Substitutions in a minibinder directed at an anti-sigma factor antagonist

The target was an anti-sigma factor antagonist from Actinomycetes.

Target sequence: MTDSDLHLDIVETRGPLAVAAVRGEMDLHTTADFYPRATALIDDHPHVILDLSGITFCDSSGLNTLLRLRRHADENGGRLTLAAPTDRVMHILRLTGIDTVFPLYADVTEARAAQPPRPS

Starting minibinder: SDEEKASAVFYYIDKFIEEGAEYFSEEEIEKLKRIYEENKDNPEMEDTMFMLKGLIEHIEKERAQ

Computed backbone of the complex, before any changes:
């Protein structure tokens, strides 16, 4: 099936930083195809901001995938930052404590501002 | 096996997301605690155990009320 309910759109790349928007549901049916696309982005840009504003649902498979991606970014000397989760997704993150292990911001503008400054 | 334990943890996380804390019996909570204690130092299960600890802590907070 080529049409996944989980889409990754690269919004911006700037040296080691990428901003990507994610849309759909993060669950058992969508994360297997999503994961390799996300790791490829992290391999090229170790600092990634994931804009979660388009994520409508996240289950245990989605949470695990986020943790796996966090580890991958850390191993590449970067960091995975989460931005703009919906109220429902934020509730799910808080229930499992996942919100405590990511830099997490209300919107992408704040997440960008929190990144290391560009080298001059 | 590590895979069977991870699947059980994911099942219960999904039940919590779907049904809330009301889903869990005392027996199920004790099973989850046992899984955590037996595996908390297993590096192959670090992410799973992190999520399991969060689940248990949330249920425990609700029971204390």
């Amino acid at each position: 099936m080529t049409d996944s309910d989980l889409h990754l759109d690269i919004v911006e790349t700037r040296g080691p930083l990428a901003v990507a928007a994610v849309r759909g549901e993060m669950d058992l049916h969508t994360t297997a195809d999503f994961y390799p696309r996300a790791t490829a982005l992290i391999d090229d840009h170790p600092h990634v901001i994931l804009d979660l504003s388009g994520i409508t649902f996240c289950d245990s498979s989605g949470l695990n995938t986020l943790l796996r991606l966090r580890r991958h970014a850390d191993e590449n000397g970067g960091r995975l930052t989460l931005a703009a989760p919906t109220d429902r997704v934020m509730h799910i993150l808080r229930l499992t404590g996942i919100d405590t292990v990511f830099p997490l911001y209300a919107d992408v503008t704040e997440a960008r501002a929190a990144q290391p400054p560009r080298p001059s | 096996s590590d895979e069977e334990k991870a699947s059980a943890v994911f099942y219960y996380i999904d039940k919590f997301i779907e049904e809330g804390a009301e889903y869990f019996s005392e027996e199920e909570i004790e099973k989850l605690k046992r899984i955590y204690e037996e595996n908390k130092d297993n590096p192959e299960m670090e992410d799973t155990m992190f999520m399991l600890k969060g689940l248990i802590e949330h249920i425990e907070k609700e029971r204390a009320q």

All structures and binding effects described here were inferred by computation, and none was measured.

1. After substitution of the binder's phenylalanine 16 to asparagine and isoleucine 17 to arginine, predicted affinity was far lower than for the starting design, which remained the template. In the first helix, Phe16 had rested on the target's Leu95, and Ile17 on its Phe57, Asp59 and Ile92. The variant could not be placed reliably, perhaps because polar side chains now faced a largely hydrophobic patch.

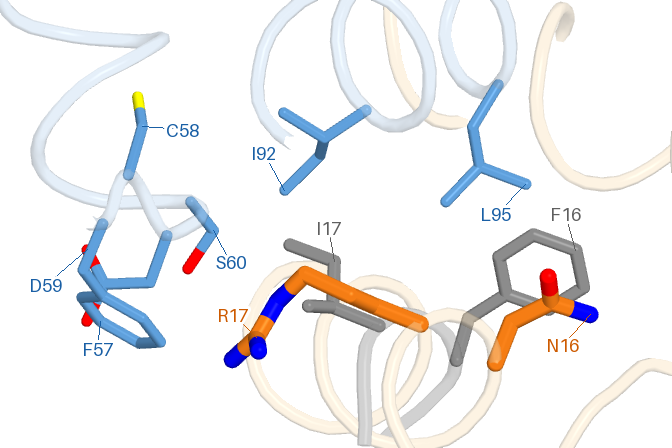
Isoleucine 17 to arginine and phenylalanine 16 to asparagine near the target's Phe57, Asp59, Ile92 and Leu95, with old side chains gray, new ones orange and target residues blue. Here and below, any dashes link polar atoms that lie close in one sampled model; the text goes by what most predictions agree on, which may be fewer bonds.

2. The next round changed leucine 55 to valine and histidine 58 to asparagine, in the third helix. Relative to the template, predicted affinity was raised. Leu55 had only grazed the target's Leu95, whereas Val55 packed against its Thr96. Asn58 retained the histidine's contact with Leu95 and added hydrogen bonds to the target backbone at Arg94 and Leu95. Either gain could have contributed, and both substitutions were carried forward.

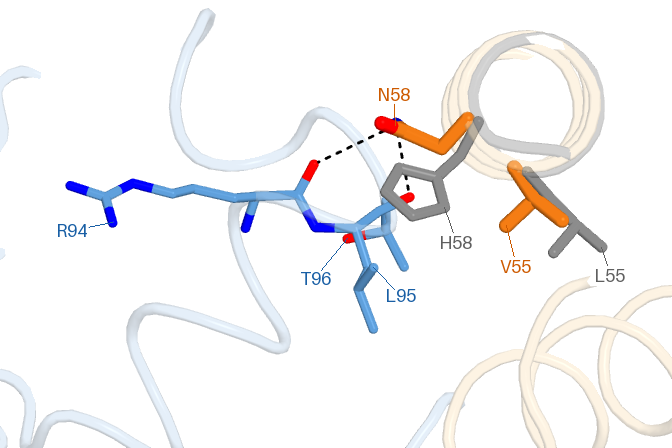
Histidine 58 to asparagine and leucine 55 to valine, with the target's Arg94, Leu95 and Thr96.

3. For aspartate 14 to histidine, the computed change in binding was a large decrease. Although close to the target's like-charged Asp59, the binder's Asp14 had hydrogen-bonded to the target's Ser60, including its backbone. Histidine gave no dependable model of the complex, suggesting that its bulkier ring could not reproduce those bonds.

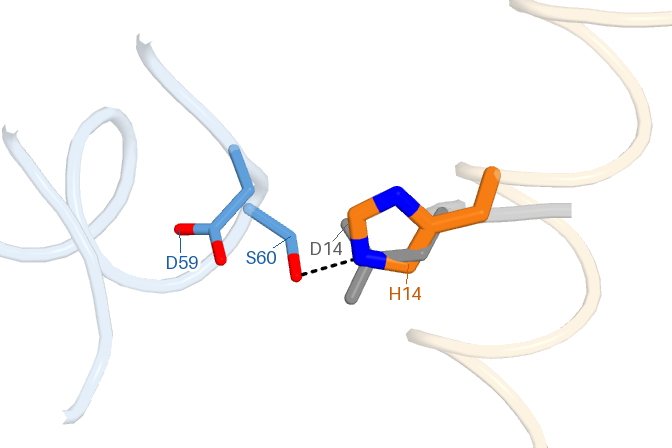
Aspartate 14 to histidine, with the target's Asp59 and Ser60.

4. With glycine 54 to alanine and glutamate 62 to methionine engineered into the binder, the target was predicted to find it a tighter partner. Gly54 had scarcely reached the target's Leu95 and Thr96, but Ala54 packed on Thr96. The added methyl group plausibly filled a gap and steadied the third helix. Met62, like the glutamate, only brushed Leu95, and the binder's Asn58 lost its packing there. The pair entered the template with their contributions unseparated.

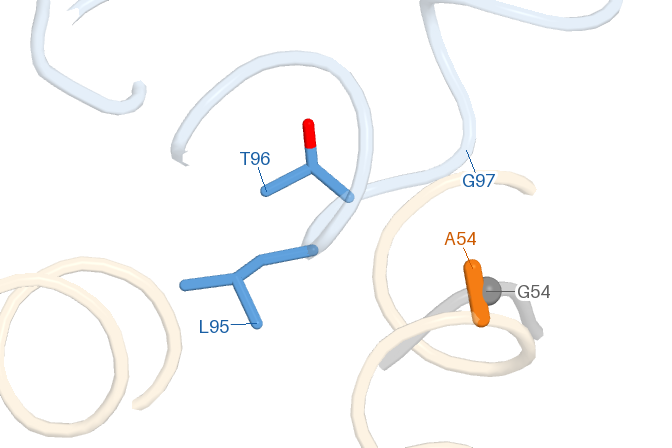
Glycine 54 to alanine, with the target's Leu95, Thr96 and Gly97.

5. When phenylalanine 16 to tyrosine was compared with the template, the predicted advantage lay with the template. Both rings packed on the target's Leu95, but the binder's Val55 lost contact with the target's Thr96. The added hydroxyl may have been poorly suited to this nonpolar contact.

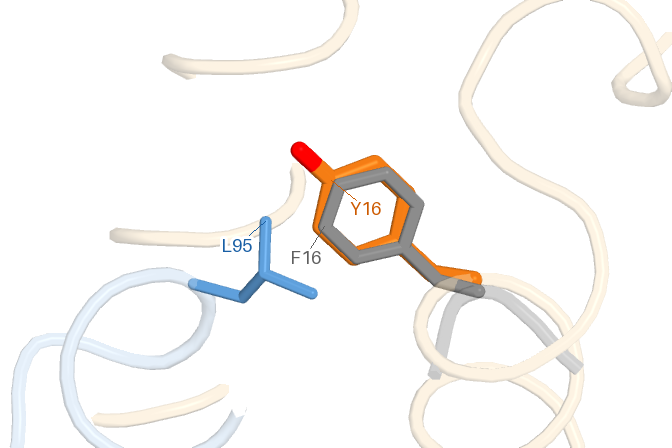
Phenylalanine 16 to tyrosine, with the target's Leu95.

6. What phenylalanine 16 to tyrosine did together with leucine 32 to methionine was to reduce predicted binding. Tyr16 again met the target's Leu95, and the binder's Val55 again left the target's Thr96. Position 32, in the second helix, made no persistent target contact with either side chain, so the result probably reflected the tyrosine.

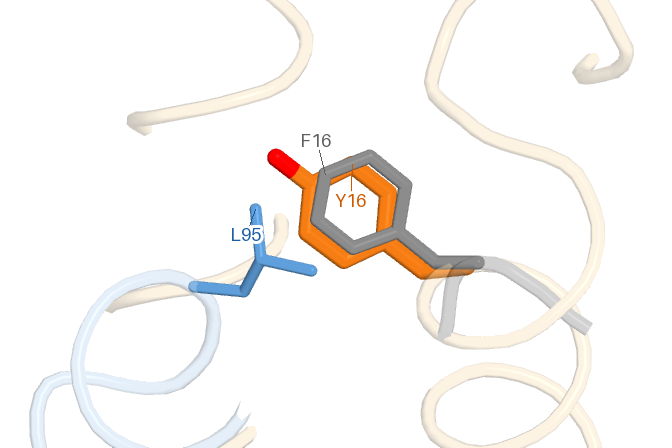
Phenylalanine 16 to tyrosine beside the target's Leu95.

7. After substitution of glutamate 60 to valine, predicted affinity was higher, and the variant became the template. Neither side chain at this third-helix position engaged the target consistently, so the contacts did not explain the gain.

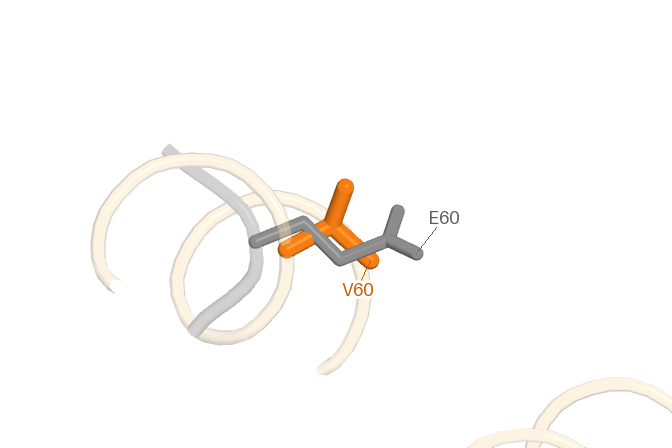
Glutamate 60 to valine, with no target residue near enough to be drawn.

8. This round changed glutamate 3 to aspartate and glutamate 28 to aspartate. Predicted affinity was neither appreciably raised nor lowered, and the template was kept. Both substitutions preserved the charge at positions, in the first and second helices, that had no lasting contact with the target.

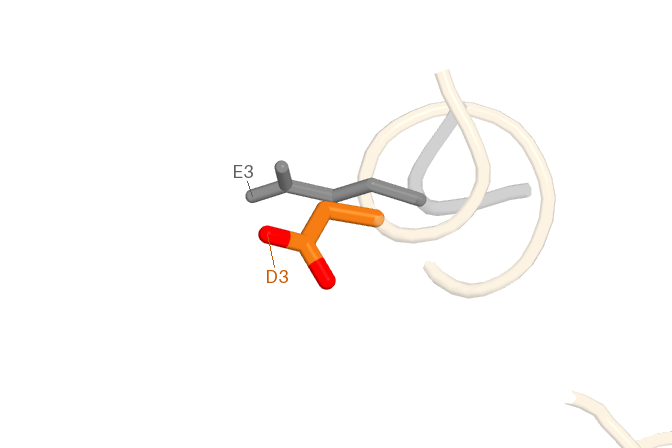
Glutamate 3 to aspartate, with no target residue within drawing range.

9. For phenylalanine 16 to tyrosine with isoleucine 17 to leucine, the computed change in binding was a decrease. Tyr16 stayed on the target's Leu95. Ile17 had by now been packing on the target's Ile92 and Thr96, while Leu17 met Ile92 and Leu95. The binder's Glu46 gained a salt bridge to the target's Arg71, but Val55 again lost its contact with Thr96. Since tyrosine alone had fared similarly, the loss could not be assigned to leucine.

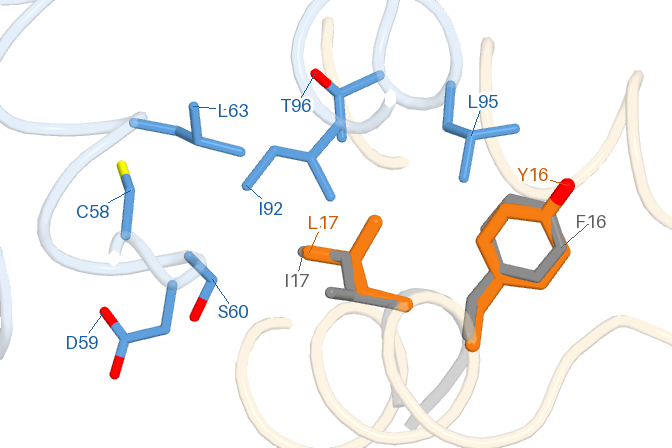
Isoleucine 17 to leucine and phenylalanine 16 to tyrosine, with the target's Ile92, Leu95 and Thr96.

10. With phenylalanine 50 to asparagine and methionine 62 to phenylalanine introduced, the binder was predicted to be a looser partner. Phe50, in the third helix, had covered the target's Gly97, Ile98 and Val101, whereas Asn50 merely skimmed its Thr96. Phe62 packed on the target's Leu95, which methionine had hardly reached, but this apparently did not repay the lost hydrophobic contact.

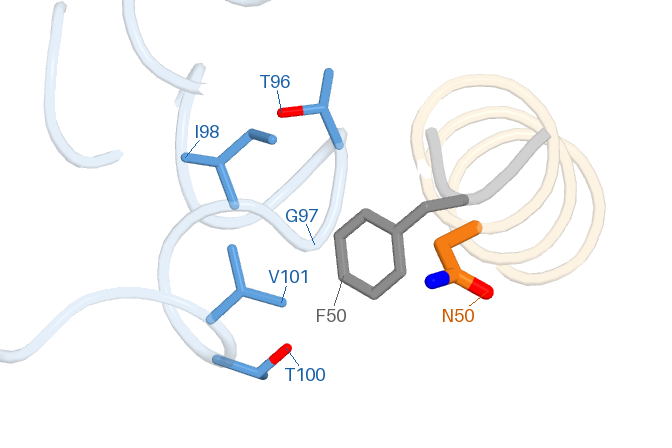
Phenylalanine 50 to asparagine, with the target's Thr96, Gly97, Ile98 and Val101.

11. Glutamate 3 to aspartate with threonine 48 to proline, set against the template, gave a predicted tie and was not adopted. Position 3 still had no steady target contact. Thr48 had also had none, and Pro48 only grazed the target's Asn64, while the binder's Glu46 gained the salt bridge to the target's Arg71. Proline often disturbs helices, but was perhaps tolerated because it lay near the start of the third.

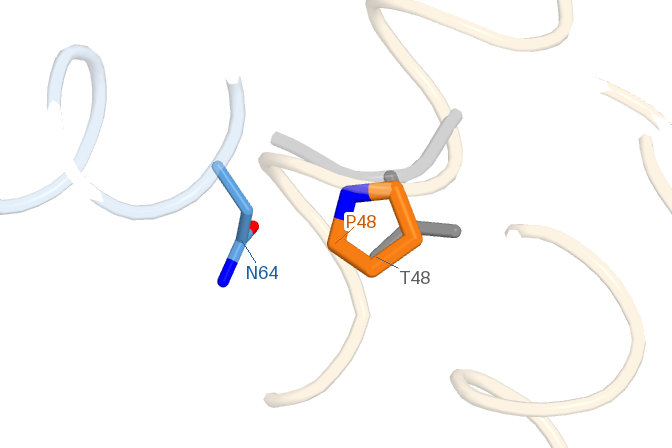
Threonine 48 to proline, with the target's Asn64.

12. The effect of aspartate 14 to asparagine with isoleucine 17 to valine was to reduce predicted binding. Asn14 kept the hydrogen bonds to the target's Ser60 and removed the like-charge pairing with its Asp59, and the binder's Glu46 again reached the target's Arg71. The shorter Val17, however, held the target's Ile92 without reaching Thr96. Lost packing or weaker hydrogen bonds from a neutral amide could each have been responsible.

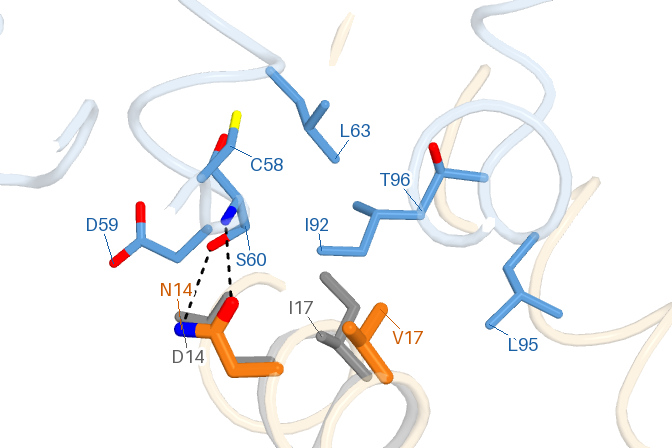
Isoleucine 17 to valine and aspartate 14 to asparagine, with the target's Asp59, Ser60, Ile92 and Thr96.

13. After substitution of phenylalanine 10 to tyrosine and phenylalanine 16 to isoleucine, predicted affinity was much lower. In the first helix, Tyr10 kept its packing on the target's Ser60 and Asn64 and added a hydrogen bond to Asn64, while Ile16 still met the target's Leu95. Elsewhere, the binder's Ile17, Asp47 and Phe50 lost contact with the target's Thr96, Leu67 and Gly97, respectively. Asp47, Phe50 and Asn58 instead gained contacts with the target's Arg68, Leu67 and Arg94. This suggested a less favorable seating of the binder, attributable to either substitution.

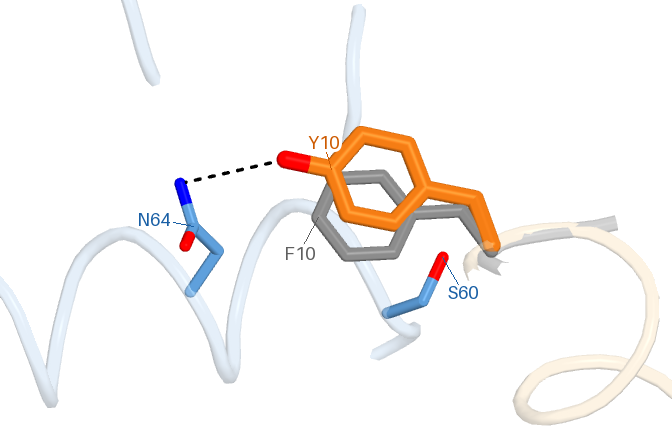
Phenylalanine 10 to tyrosine, with the target's Ser60 and Asn64.

14. This round changed alanine 6 to threonine and isoleucine 17 to leucine. Predicted affinity was raised relative to the template, and both were carried forward. Leu17 added the target's Leu95 to the isoleucine's contacts with Ile92 and Thr96, and the binder's Asn58 regained its packing on Leu95. Position 6 made no stable target contact before or after. Leucine's fuller coverage was therefore the likelier cause, although it was not tested alone.

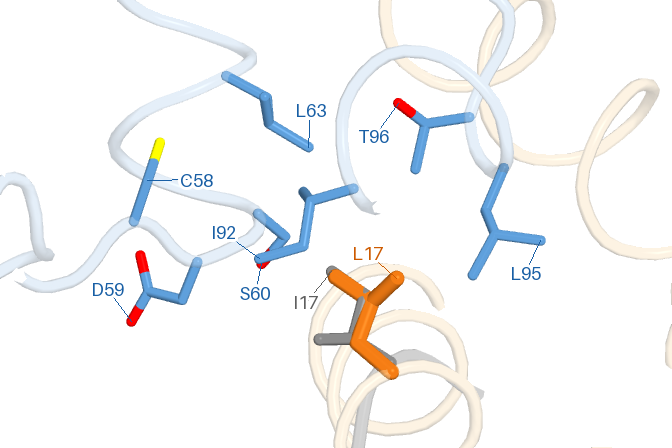
Isoleucine 17 to leucine, with the target's Ile92, Leu95 and Thr96.

15. For phenylalanine 16 to tyrosine with arginine 63 to lysine, computed binding showed a decrease. Neither basic side chain held a contact with the target. Tyr16 remained on the target's Leu95, but the binder's Leu17 and Asn58 lost their packing on the target's Thr96 and Leu95, respectively. As before, tyrosine appeared to unsettle the neighboring contacts.

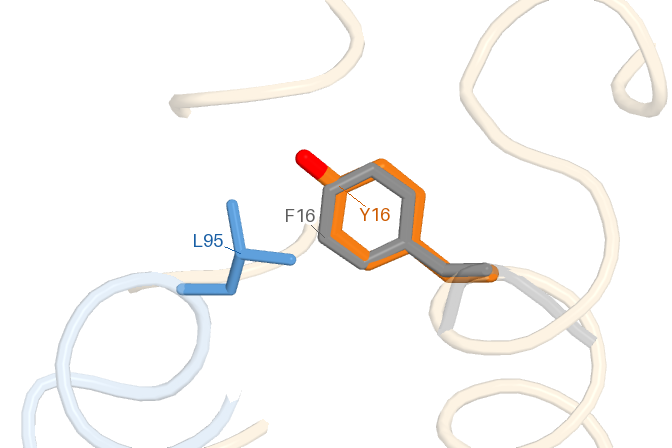
Phenylalanine 16 to tyrosine against the target's Leu95.

16. With aspartate 14 to alanine and asparagine 58 to serine built in, the binder was predicted to be a far looser partner. Asp14 had hydrogen-bonded to the target's Ser60, and Asn58 to the backbone of its Leu95. No credible arrangement of the complex emerged. Alanine has no side-chain hydrogen-bonding group and serine may have been too short, so both polar anchors were possibly lost.

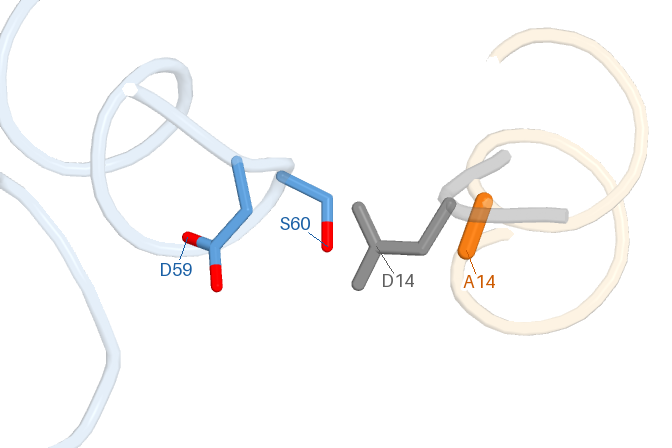
Aspartate 14 to alanine, with the target's Asp59 and Ser60.

17. Comparing leucine 17 to isoleucine plus aspartate 47 to valine with the template gave a large predicted advantage to the template. The binder's Ile17 and Asn58 no longer packed on the target's Leu95. In the third helix, Asp47 had packed on the target's Leu67 and formed a salt bridge with its Arg71, whereas Val47 met Asn64 and Leu67 but offered no charge. Since earlier templates had tolerated Ile17, the missing salt bridge probably accounted for much of the loss.

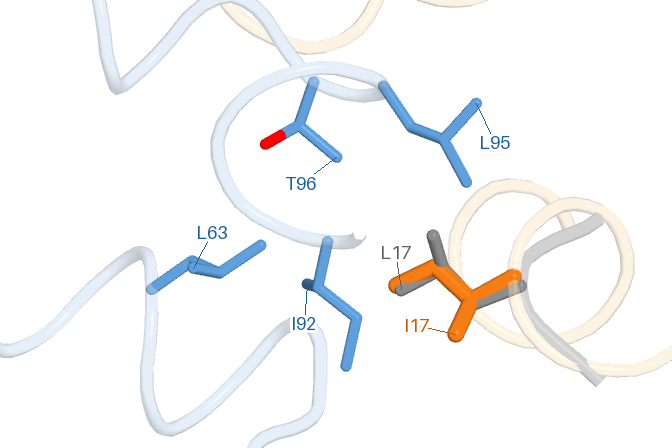
Leucine 17 to isoleucine, with the target's Ile92, Leu95 and Thr96.

18. What valine 55 to proline did to predicted binding was to reduce it sharply. Val55 had packed on the target's Thr96, but Pro55 made only glancing contact with Leu95 and Thr96. The binder's Leu17 also lost Thr96, and its Asn58 lost both packing and hydrogen bonding to Leu95. Lacking a backbone amide hydrogen, proline probably distorted the middle of the third helix.

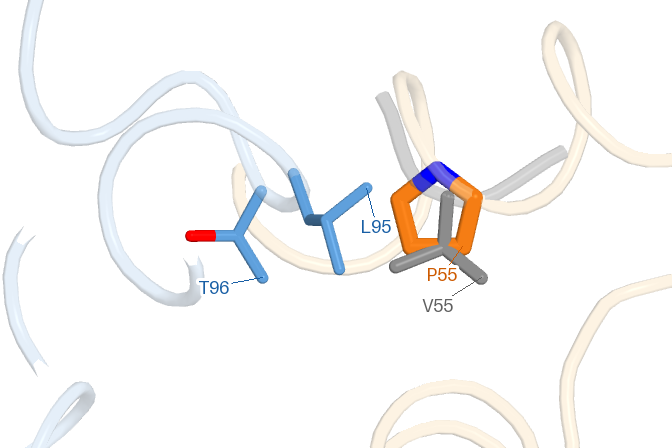
Valine 55 to proline, with the target's Leu95 and Thr96.

19. After substitution of phenylalanine 10 to leucine, predicted affinity was about the same, and the template was retained. Leu10 gave up the target's Asn64 but packed on its Ser60, with a backbone hydrogen bond there. The binder's Asp14, Glu46 and Met51 gained contacts with the target's Ser60, Arg71 and Thr96, respectively, while Asn58 lost its packing on Leu95. These changes apparently balanced.

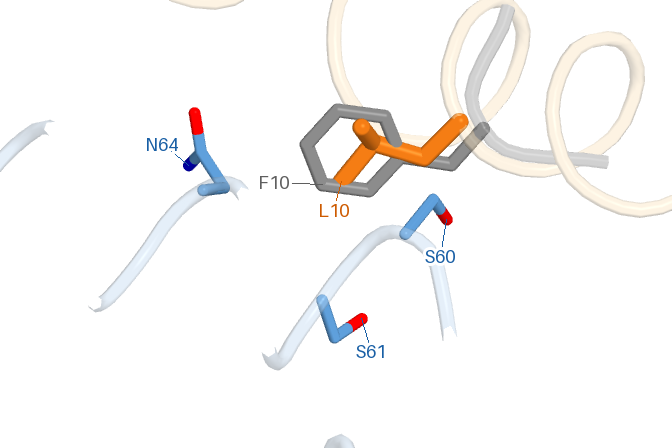
Phenylalanine 10 to leucine, with the target's Ser60, Ser61 and Asn64.

The best design was the template from round 14, predicted to bind far better than the start and with a confidently modelled interface. Its new residues were Thr6, Leu17, Ala54, Val55, Asn58, Val60 and Met62.

Final minibinder: SDEEKTSAVFYYIDKFLEEGAEYFSEEEIEKLKRIYEENKDNPEMEDTMFMLKAVIENIVKMRAQ

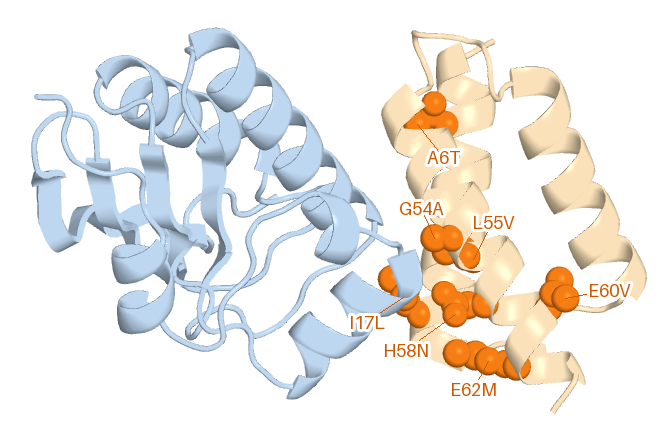
The final complex, with the target pale blue, the binder pale orange and side chains that differ from the start shown as orange spheres.

The predictions favored hydrophobic coverage of the target's Ile92, Leu95 and Thr96 by the binder's Phe16 and Leu17 and the compact Ala54 and Val55. The large, nonpolar Phe50 covered the target's Gly97, Ile98 and Val101, and Met51 lay against its Leu63, Asn64, Leu67 and Ile98. The binder's Phe10 and Ile13 packed on the target's Ser60, with leucine serving about equally at position 10.

The favored polar anchors were Asp14 at the target's Ser60, despite the nearby Asp59, Asn58 at the backbone of its Leu95, and Asp47 opposite its Arg71. The predictions argued directly against histidine at binder position 14, tyrosine at 16 and proline at 55. On the weaker evidence of paired substitutions, they also discouraged polar side chains at 16, 17 and 50, shorter ones at 14, 17 and 58, and removal of the charge at 47.